# Editing a minibinder against very short patch repair endonuclease

The binder covers two patches of this bacterial DNA repair enzyme: an arginine-rich helix near the N-terminus, and a cluster of aromatic side chains edged by loops. Its 63 residues meet this surface through three helices. All structures here are modelled, and every stated effect on binding comes from computation rather than experiment.

Target sequence: MLDTFSPEKRSEIMRRVRSENTRPEILIGSLLHRLGFRFRKHRNDLPGKPDFVFPKHRAALFVHGCFWHRHSNCPHADTPASRQEYWLPKFTRTVERDRKNQEELKDMGWNVILAWECELRDLERLLNRLKRSILREYDNTAQIECAVLMAAEKKKGFRKG

Starting binder, the initial working design: MSEAELEELISILVEVFQERGLTEEEAENRMLMLLPQFGVEVPSFEDLSLVMDIYMEAVEERQ

Predicted starting complex, target first:
């Protein structure tokens, strides 16, 4: 018997762990909906399958775990000192996949937005940043430039949803 | 929290995560998000390495 916790303590821990059902993307989605944004979730037809897609604003939002997606200057993304032959290839593969998917989305004209799980500690700051990021495609200058670019590239399919 | 208590806590987390069929990535991310709720802070490089070593051993033991 290597148990350190009493049976009662162990049962309480199990209950607390089992009661945790909310994923960060579900919380963020609820908050974005209350802010009045219309979005699609988990679009399989876009590179990287963004957690949220805002067609009106042509924005794609990823909710990233800091450890796996290597959030810069974040304590939750420090590199383990041991087992580096296991961790480093996994981190490299994830970062390269993220880079490729985000570049493809940008080449397709999508505004790529990242939300890091550590940002959930200050929801007001996070939501204000996300709102500003999503709405930037409504800037009159960007809208005019996009319309000129689409006309110059002979894209007849550009339209408002 | 003692290292023995940390080992038992992480073992419990792995058990629940496997019951729920979480992917490796989901389980590890959720563990790191949950540990502070049990009084485990992972603010430094050494603490992260210890946590991840314990986690990998718990996964291996549970098959």
């Amino acid at each position: 018997m290597l148990d350190t916790f009493s049976p009662e303590k162990r049962s309480e821990i199990m209950r607390r762990v089992r009661s945790e059902n909310t994923r960060p993307e579900i919380l963020i989605g609820s908050l974005l909906h209350r802010l009045g944004f219309r979005f699609r979730k988990h679009r399989n037809d876009l590179p990287g399958k963004p957690d949220f897609v805002f067609p009106k604003h042509r924005a794609a939002l990823f909710v990233h775990g800091c450890f796996w997606h290597r959030h810069s200057n974040c304590p939750h993304a420090d590199t383990p000192a041991s087992r580096q032959e296991y961790w480093l290839p996994k981190f490299t593969r994830t970062v390269e996949r993220d880079r490729k998917n985000q570049e493809e989305l940008k080449d397709m004209g999508w505004n790529v937005i990242l939300a890091w799980e550590c940002e959930l500690r200050d929801l007001e700051r996070l939501l204000n940043r996300l709102k500003r990021s999503i709405l930037r495609e409504y800037d009159n200058t960007a809208q005019i430039e996009c319309a000129v670019l689409m006309a110059a590239e002979k894209k007849k399919g550009f339209r408002k949803g | 929290m003692s290292e023995a208590e940390l080992e038992e806590l992480i073992s419990i987390l792995v058990e629940v995560f496997q019951e729920r069929g979480l992917t490796e990535e989901e389980a590890e991310n959720r563990m790191l998000m949950l540990l502070p709720q049990f009084g485990v802070e992972v603010p430094s490089f050494e603490d992260l390495s210890l946590v991840m070593d314990i986690y990998m051993e718990a996964v291996e033991e549970r098959q």

## Binder edit I12Y

What happens when tyrosine replaces isoleucine in helix 1?

Result: The mutant ranks worse. I12 nestles against target F5, R10, I13 and M14. The mutant has no reliable bound model, but its larger ring may crowd this site.

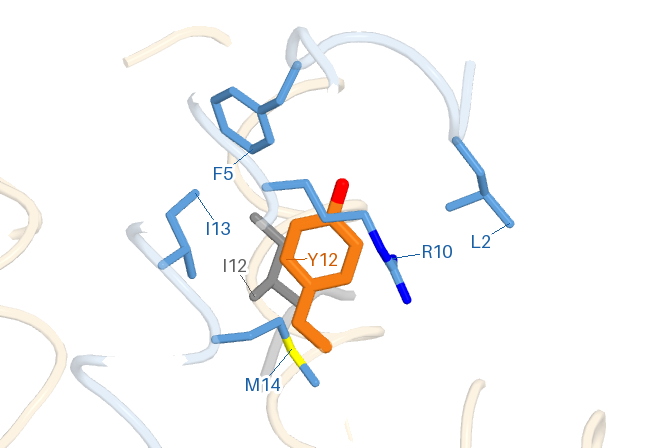
I12Y, with the old side chain in gray, the new in orange, and target F5, R10, I13 and M14 in blue. Dashes in these pictures mark polar contacts in a single prediction; the text counts only contacts that most of the models share.

## Binder edits L9A and P43F

How do alanine in helix 1 and phenylalanine in a loop fare together?

Result: The pair is predicted to diminish binding. L9 rests on target F5, while binder P43 only grazes target P75. The new contacts are uncertain; lost packing or a changed loop shape could be responsible.

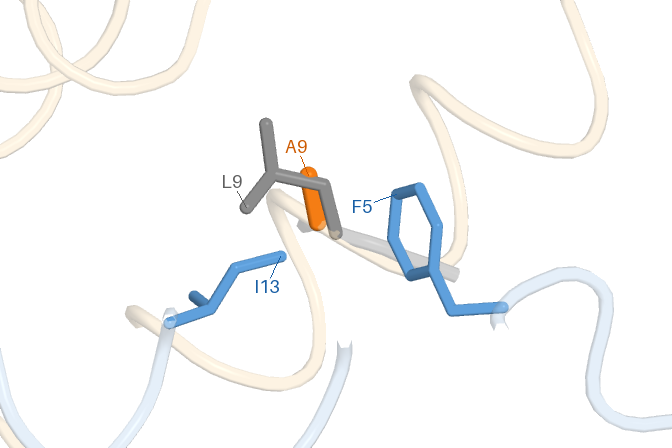
L9A beside target F5 and I13.

## Binder edit E19Q

Does neutralizing this helix 1 glutamate matter?

Result: It ranks worse. E19 forms a salt bridge with target R18. The mutant's placement is unclear, but glutamine is similar in size, which points to the lost charge.

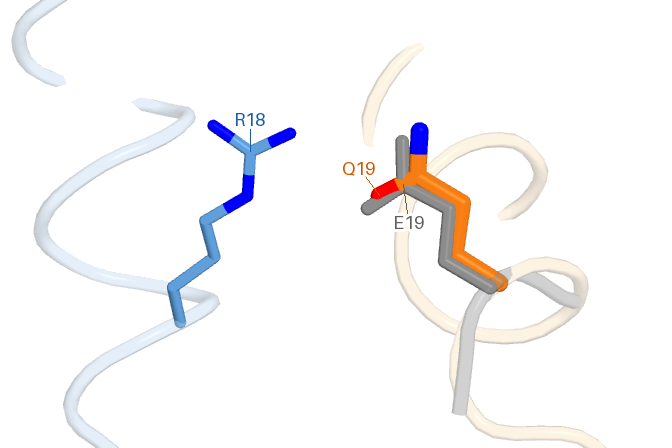
E19Q, overlaid on the working design's pose, near target R18.

## Binder edit V16T

What follows from exchanging a methyl for a hydroxyl in helix 1?

Result: The edit is predicted to diminish binding. V16 lies against target M14, V17 and R18. Threonine's contacts are unresolved, though its hydroxyl probably suits this carbon-rich patch poorly.

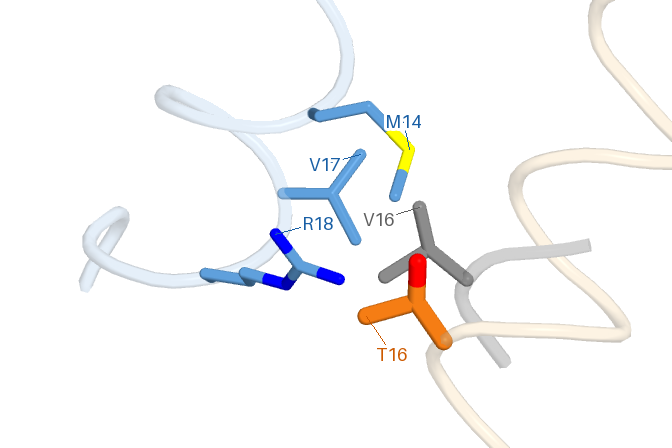
V16T with target M14, V17 and R18.

## Binder edits E15K and E24F

What if helices 1 and 2 each give up a glutamate?

Result: This mutant ranks worse. Binder E15 pairs with target R10, and binder E24 has a hydrogen bond to target Y86 and a salt bridge to target K90. No dependable complex emerges; charge reversal or lost polar bonds could each contribute.

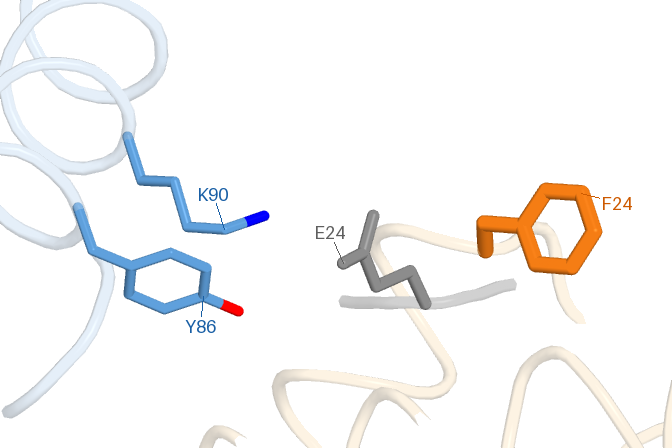
E24F beside target Y86 and K90.

## Binder edits I12V and E19Y

How does helix 1 respond to valine and tyrosine?

Result: Together they rank far worse. Valine shortens the side chain facing target F5, R10, I13 and M14, and tyrosine cannot form the salt bridge to target R18. The new arrangement is uncertain, and neither edit can be singled out.

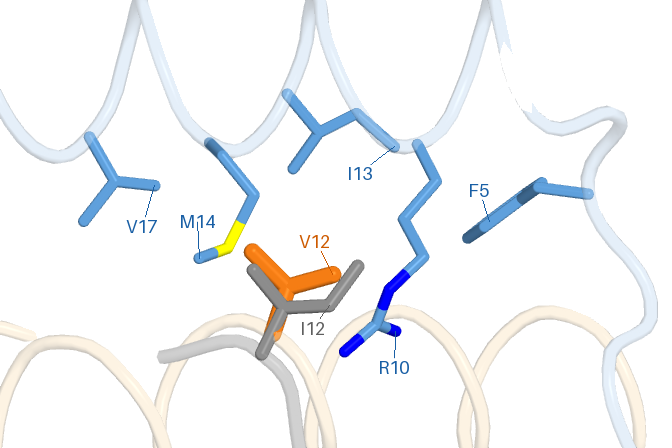
I12V, overlaid on the working design's pose, among target F5, R10, I13, M14 and V17.

## Binder edits E8Q and M56K

What comes of removing a charge from helix 1 and adding one to helix 3?

Result: Binding is predicted to diminish. E8 hydrogen-bonds to the backbone of target T4 and F5 and pairs with target R10; binder M56 lies on target R83, Y86 and W87. Without a trustworthy model, the lost salt bridge and lysine's nearness to arginine are both suspects.

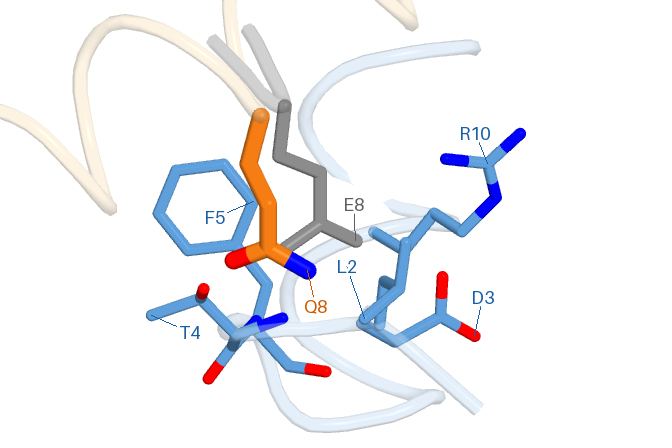
E8Q, overlaid on the working design's pose, near target D3, T4, F5 and R10.

## Binder edit F38D

Can aspartate stand in for phenylalanine in helix 2?

Result: The mutant ranks far worse. F38 covers target I13, R16 and V17. Aspartate cannot be placed with confidence, but a short, charged group presumably forfeits that packing, even with an arginine nearby.

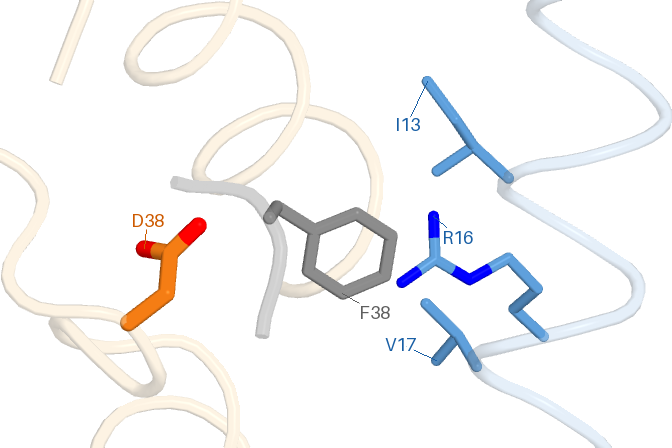
F38D, overlaid on the working design's pose, against target I13, R16 and V17.

## Binder edit N29V

What does trading an amide for valine do in helix 2?

Result: It is predicted to diminish binding. N29 touches target W68. The mutant's contacts are unknown, and the old one does not explain the loss.

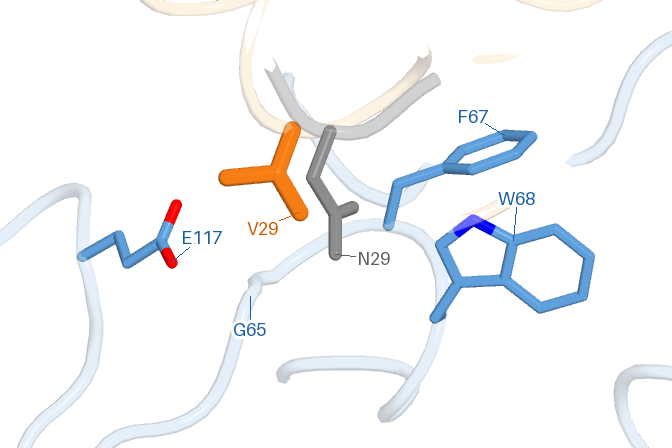
N29V, overlaid on the working design's pose, with target G65, F67, W68 and E117.

## Binder edit E28V

How does valine fare one position earlier?

Result: It is predicted to boost binding greatly, and this mutant becomes the working design. E28 hydrogen-bonds to target W68 and lies against target W68 and W87; V28 instead meets target F67 and W68. A compact nonpolar group probably suits these rings better than a partly buried charge.

Elsewhere, binder E24 gains packing against target W68 and Y86, and binder L32 against target H76. Binder L9 and I12 lose target F5, and binder N29 loses target W68.

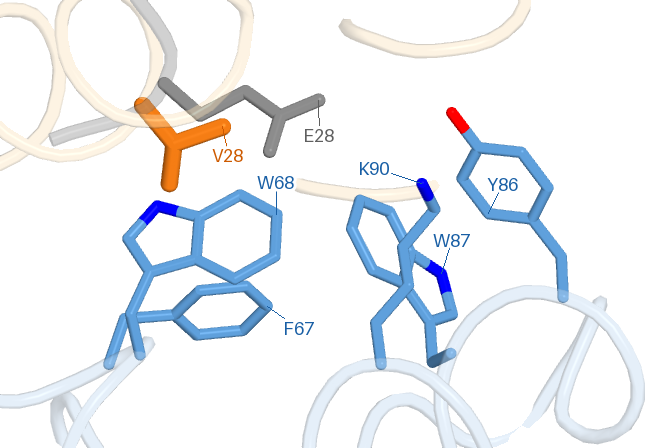
E28V among target F67, W68, Y86 and W87.

## Binder edits E5Q and I12L

With V28 in place, what do two conservative helix 1 edits do?

Result: The ranking is essentially unchanged. E5 rests on target T4 and F5, whereas Q5 touches target D3 and F5 and hydrogen-bonds to D3's backbone. Binder L12 keeps isoleucine's contacts with target R10, I13 and M14, suggesting a similar fit. Neither edit is kept.

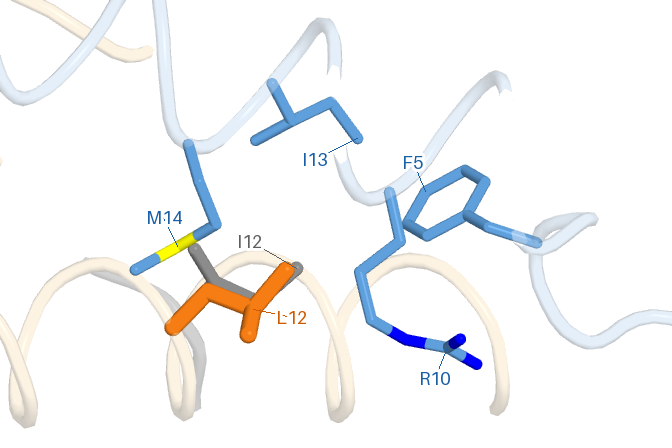
I12L with target F5, R10, I13 and M14.

## Binder edits E7P and L32A

What about proline in helix 1 and alanine in helix 2?

Result: The pair ranks far worse. E7 only brushes target L2, and P7 makes no lasting contact. Binder L32 packs against target F67 and H76, while A32 offers just a backbone hydrogen bond to H76. Lost packing, helix disruption by proline, or both may be responsible.

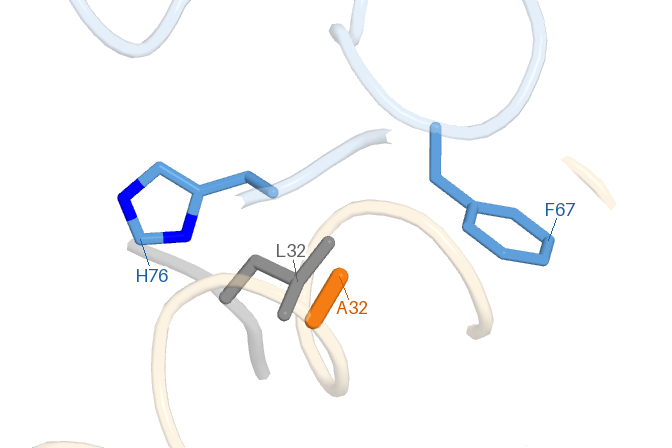
L32A beside target F67 and H76.

## Binder edits V28Y and E60Q

How do a ring in helix 2 and an amide in helix 3 fare?

Result: They are predicted to diminish binding sharply. V28 sits against target F67 and W68, and binder E60 pairs with target R83. The mutant's fit is unresolved: tyrosine may be too bulky, and glutamine lacks the pairing charge.

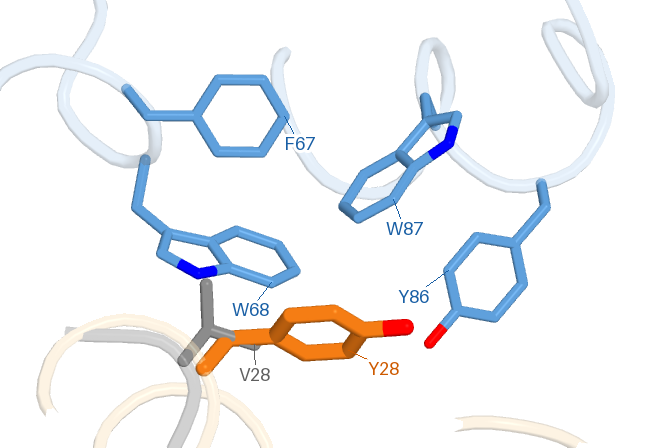
V28Y among target F67, W68, Y86 and W87.

## Binder edit D53H

What changes when histidine replaces aspartate in helix 3?

Result: This mutant ranks far worse. D53 hydrogen-bonds to target S82 and forms a salt bridge with target R83. Histidine's position is uncertain, but a larger, mostly neutral ring is unlikely to reproduce both.

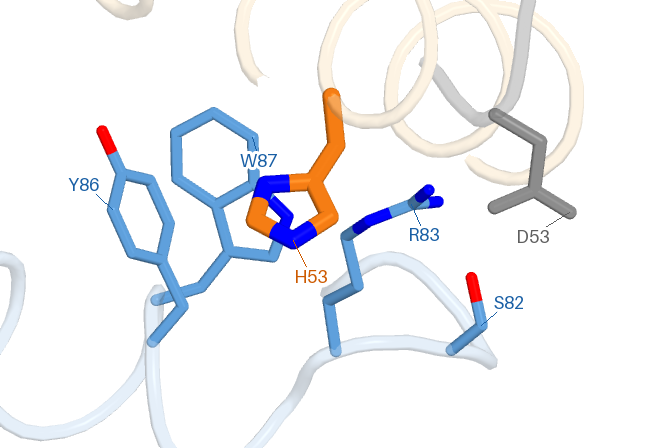
D53H, overlaid on the working design's pose, near target S82 and R83.

## Binder edit S11E

Does an extra negative charge on helix 1 matter?

Result: Predicted binding holds about steady, and the edit is set aside. S11 scarcely reaches target L2, and E11 finds no stable partner, consistent with a peripheral position. Binder M33 gains contact with target P24, without evident benefit.

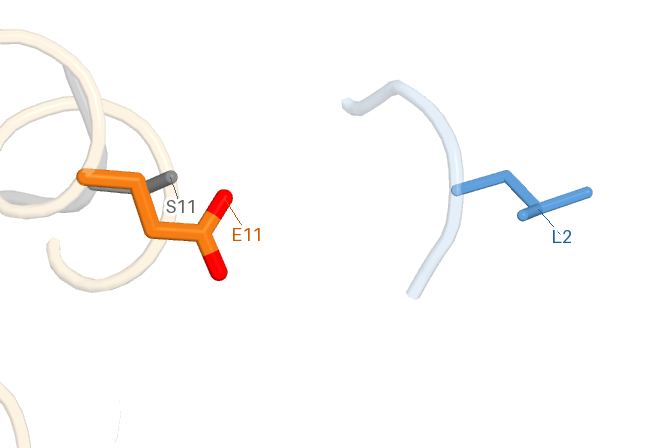
S11E near target L2.

## Binder edit I12N

What if position 12 carries a polar amide?

Result: The mutant ranks about the same and is not kept. I12 touches target R10, I13 and M14; N12 retains only M14, and binder E15 loses its salt bridge to target R10. The contacts do not explain why these losses are tolerated.

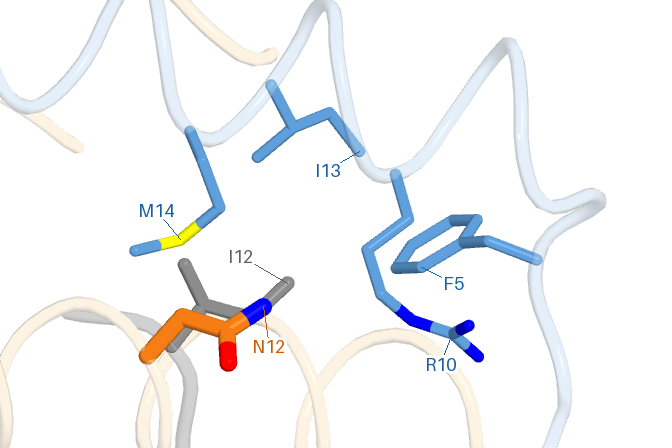
I12N with target F5, R10, I13 and M14.

## Binder edits L13M and F45S

How do methionine in helix 1 and serine in helix 3 fare?

Result: The pair ranks better and enters the working design. Binder M13 touches target V17, as leucine does. Binder S45 keeps phenylalanine's contact with target D78 and adds a hydrogen bond to it. A hydroxyl plausibly suits that carboxylate, though neither edit is tested alone.

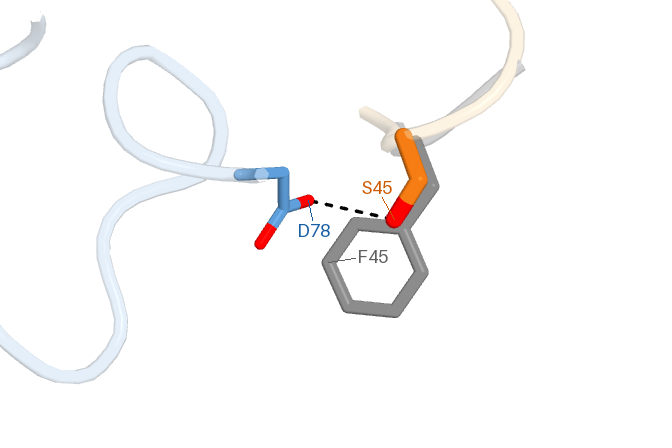
F45S beside target D78.

## What this target wants from a binder

The best design carries L13M, E28V and F45S, and ranks far better than the start.

Final sequence: MSEAELEELISIMVEVFQERGLTEEEAVNRMLMLLPQFGVEVPSSEDLSLVMDIYMEAVEERQ

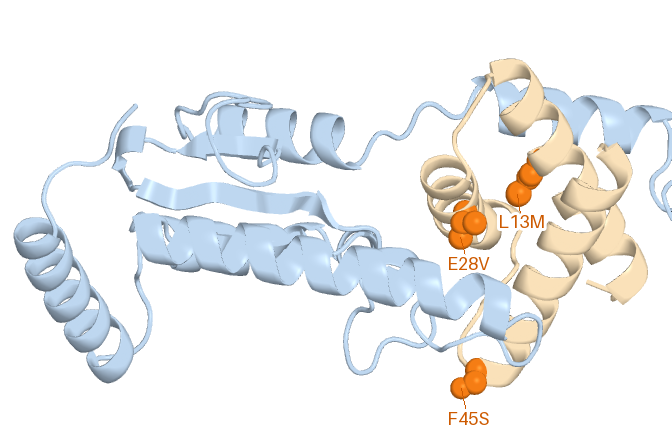
The final complex, with the target pale blue, the binder pale orange, and the side chains changed by L13M, E28V and F45S as orange spheres.

Against the target's aromatic cluster, the predictions favor a compact nonpolar side chain at binder position 28, with L32, M52 and M56 supplying further packing. Along the target's N-terminal helix, they favor hydrophobic binder V16 and F38. Binder position 12 is more permissive, accepting leucine or asparagine with V28 present, although tyrosine ranks worse in the starting design.

Around these patches, the predictions favor acidic binder residues facing target arginines: most clearly E19 opposite R18 and D53 opposite R83. Support for the acids at binder positions 8, 15, 24 and 60 comes only from paired edits, as does support for M13 and a small hydrogen-bond donor at 45.

The predictions argue against neutralizing those acids, adding polarity at binder positions 16 or 38, or placing valine at 29. Paired edits also suggest caution with bulk at 28, truncation at 32 and proline in helix 1.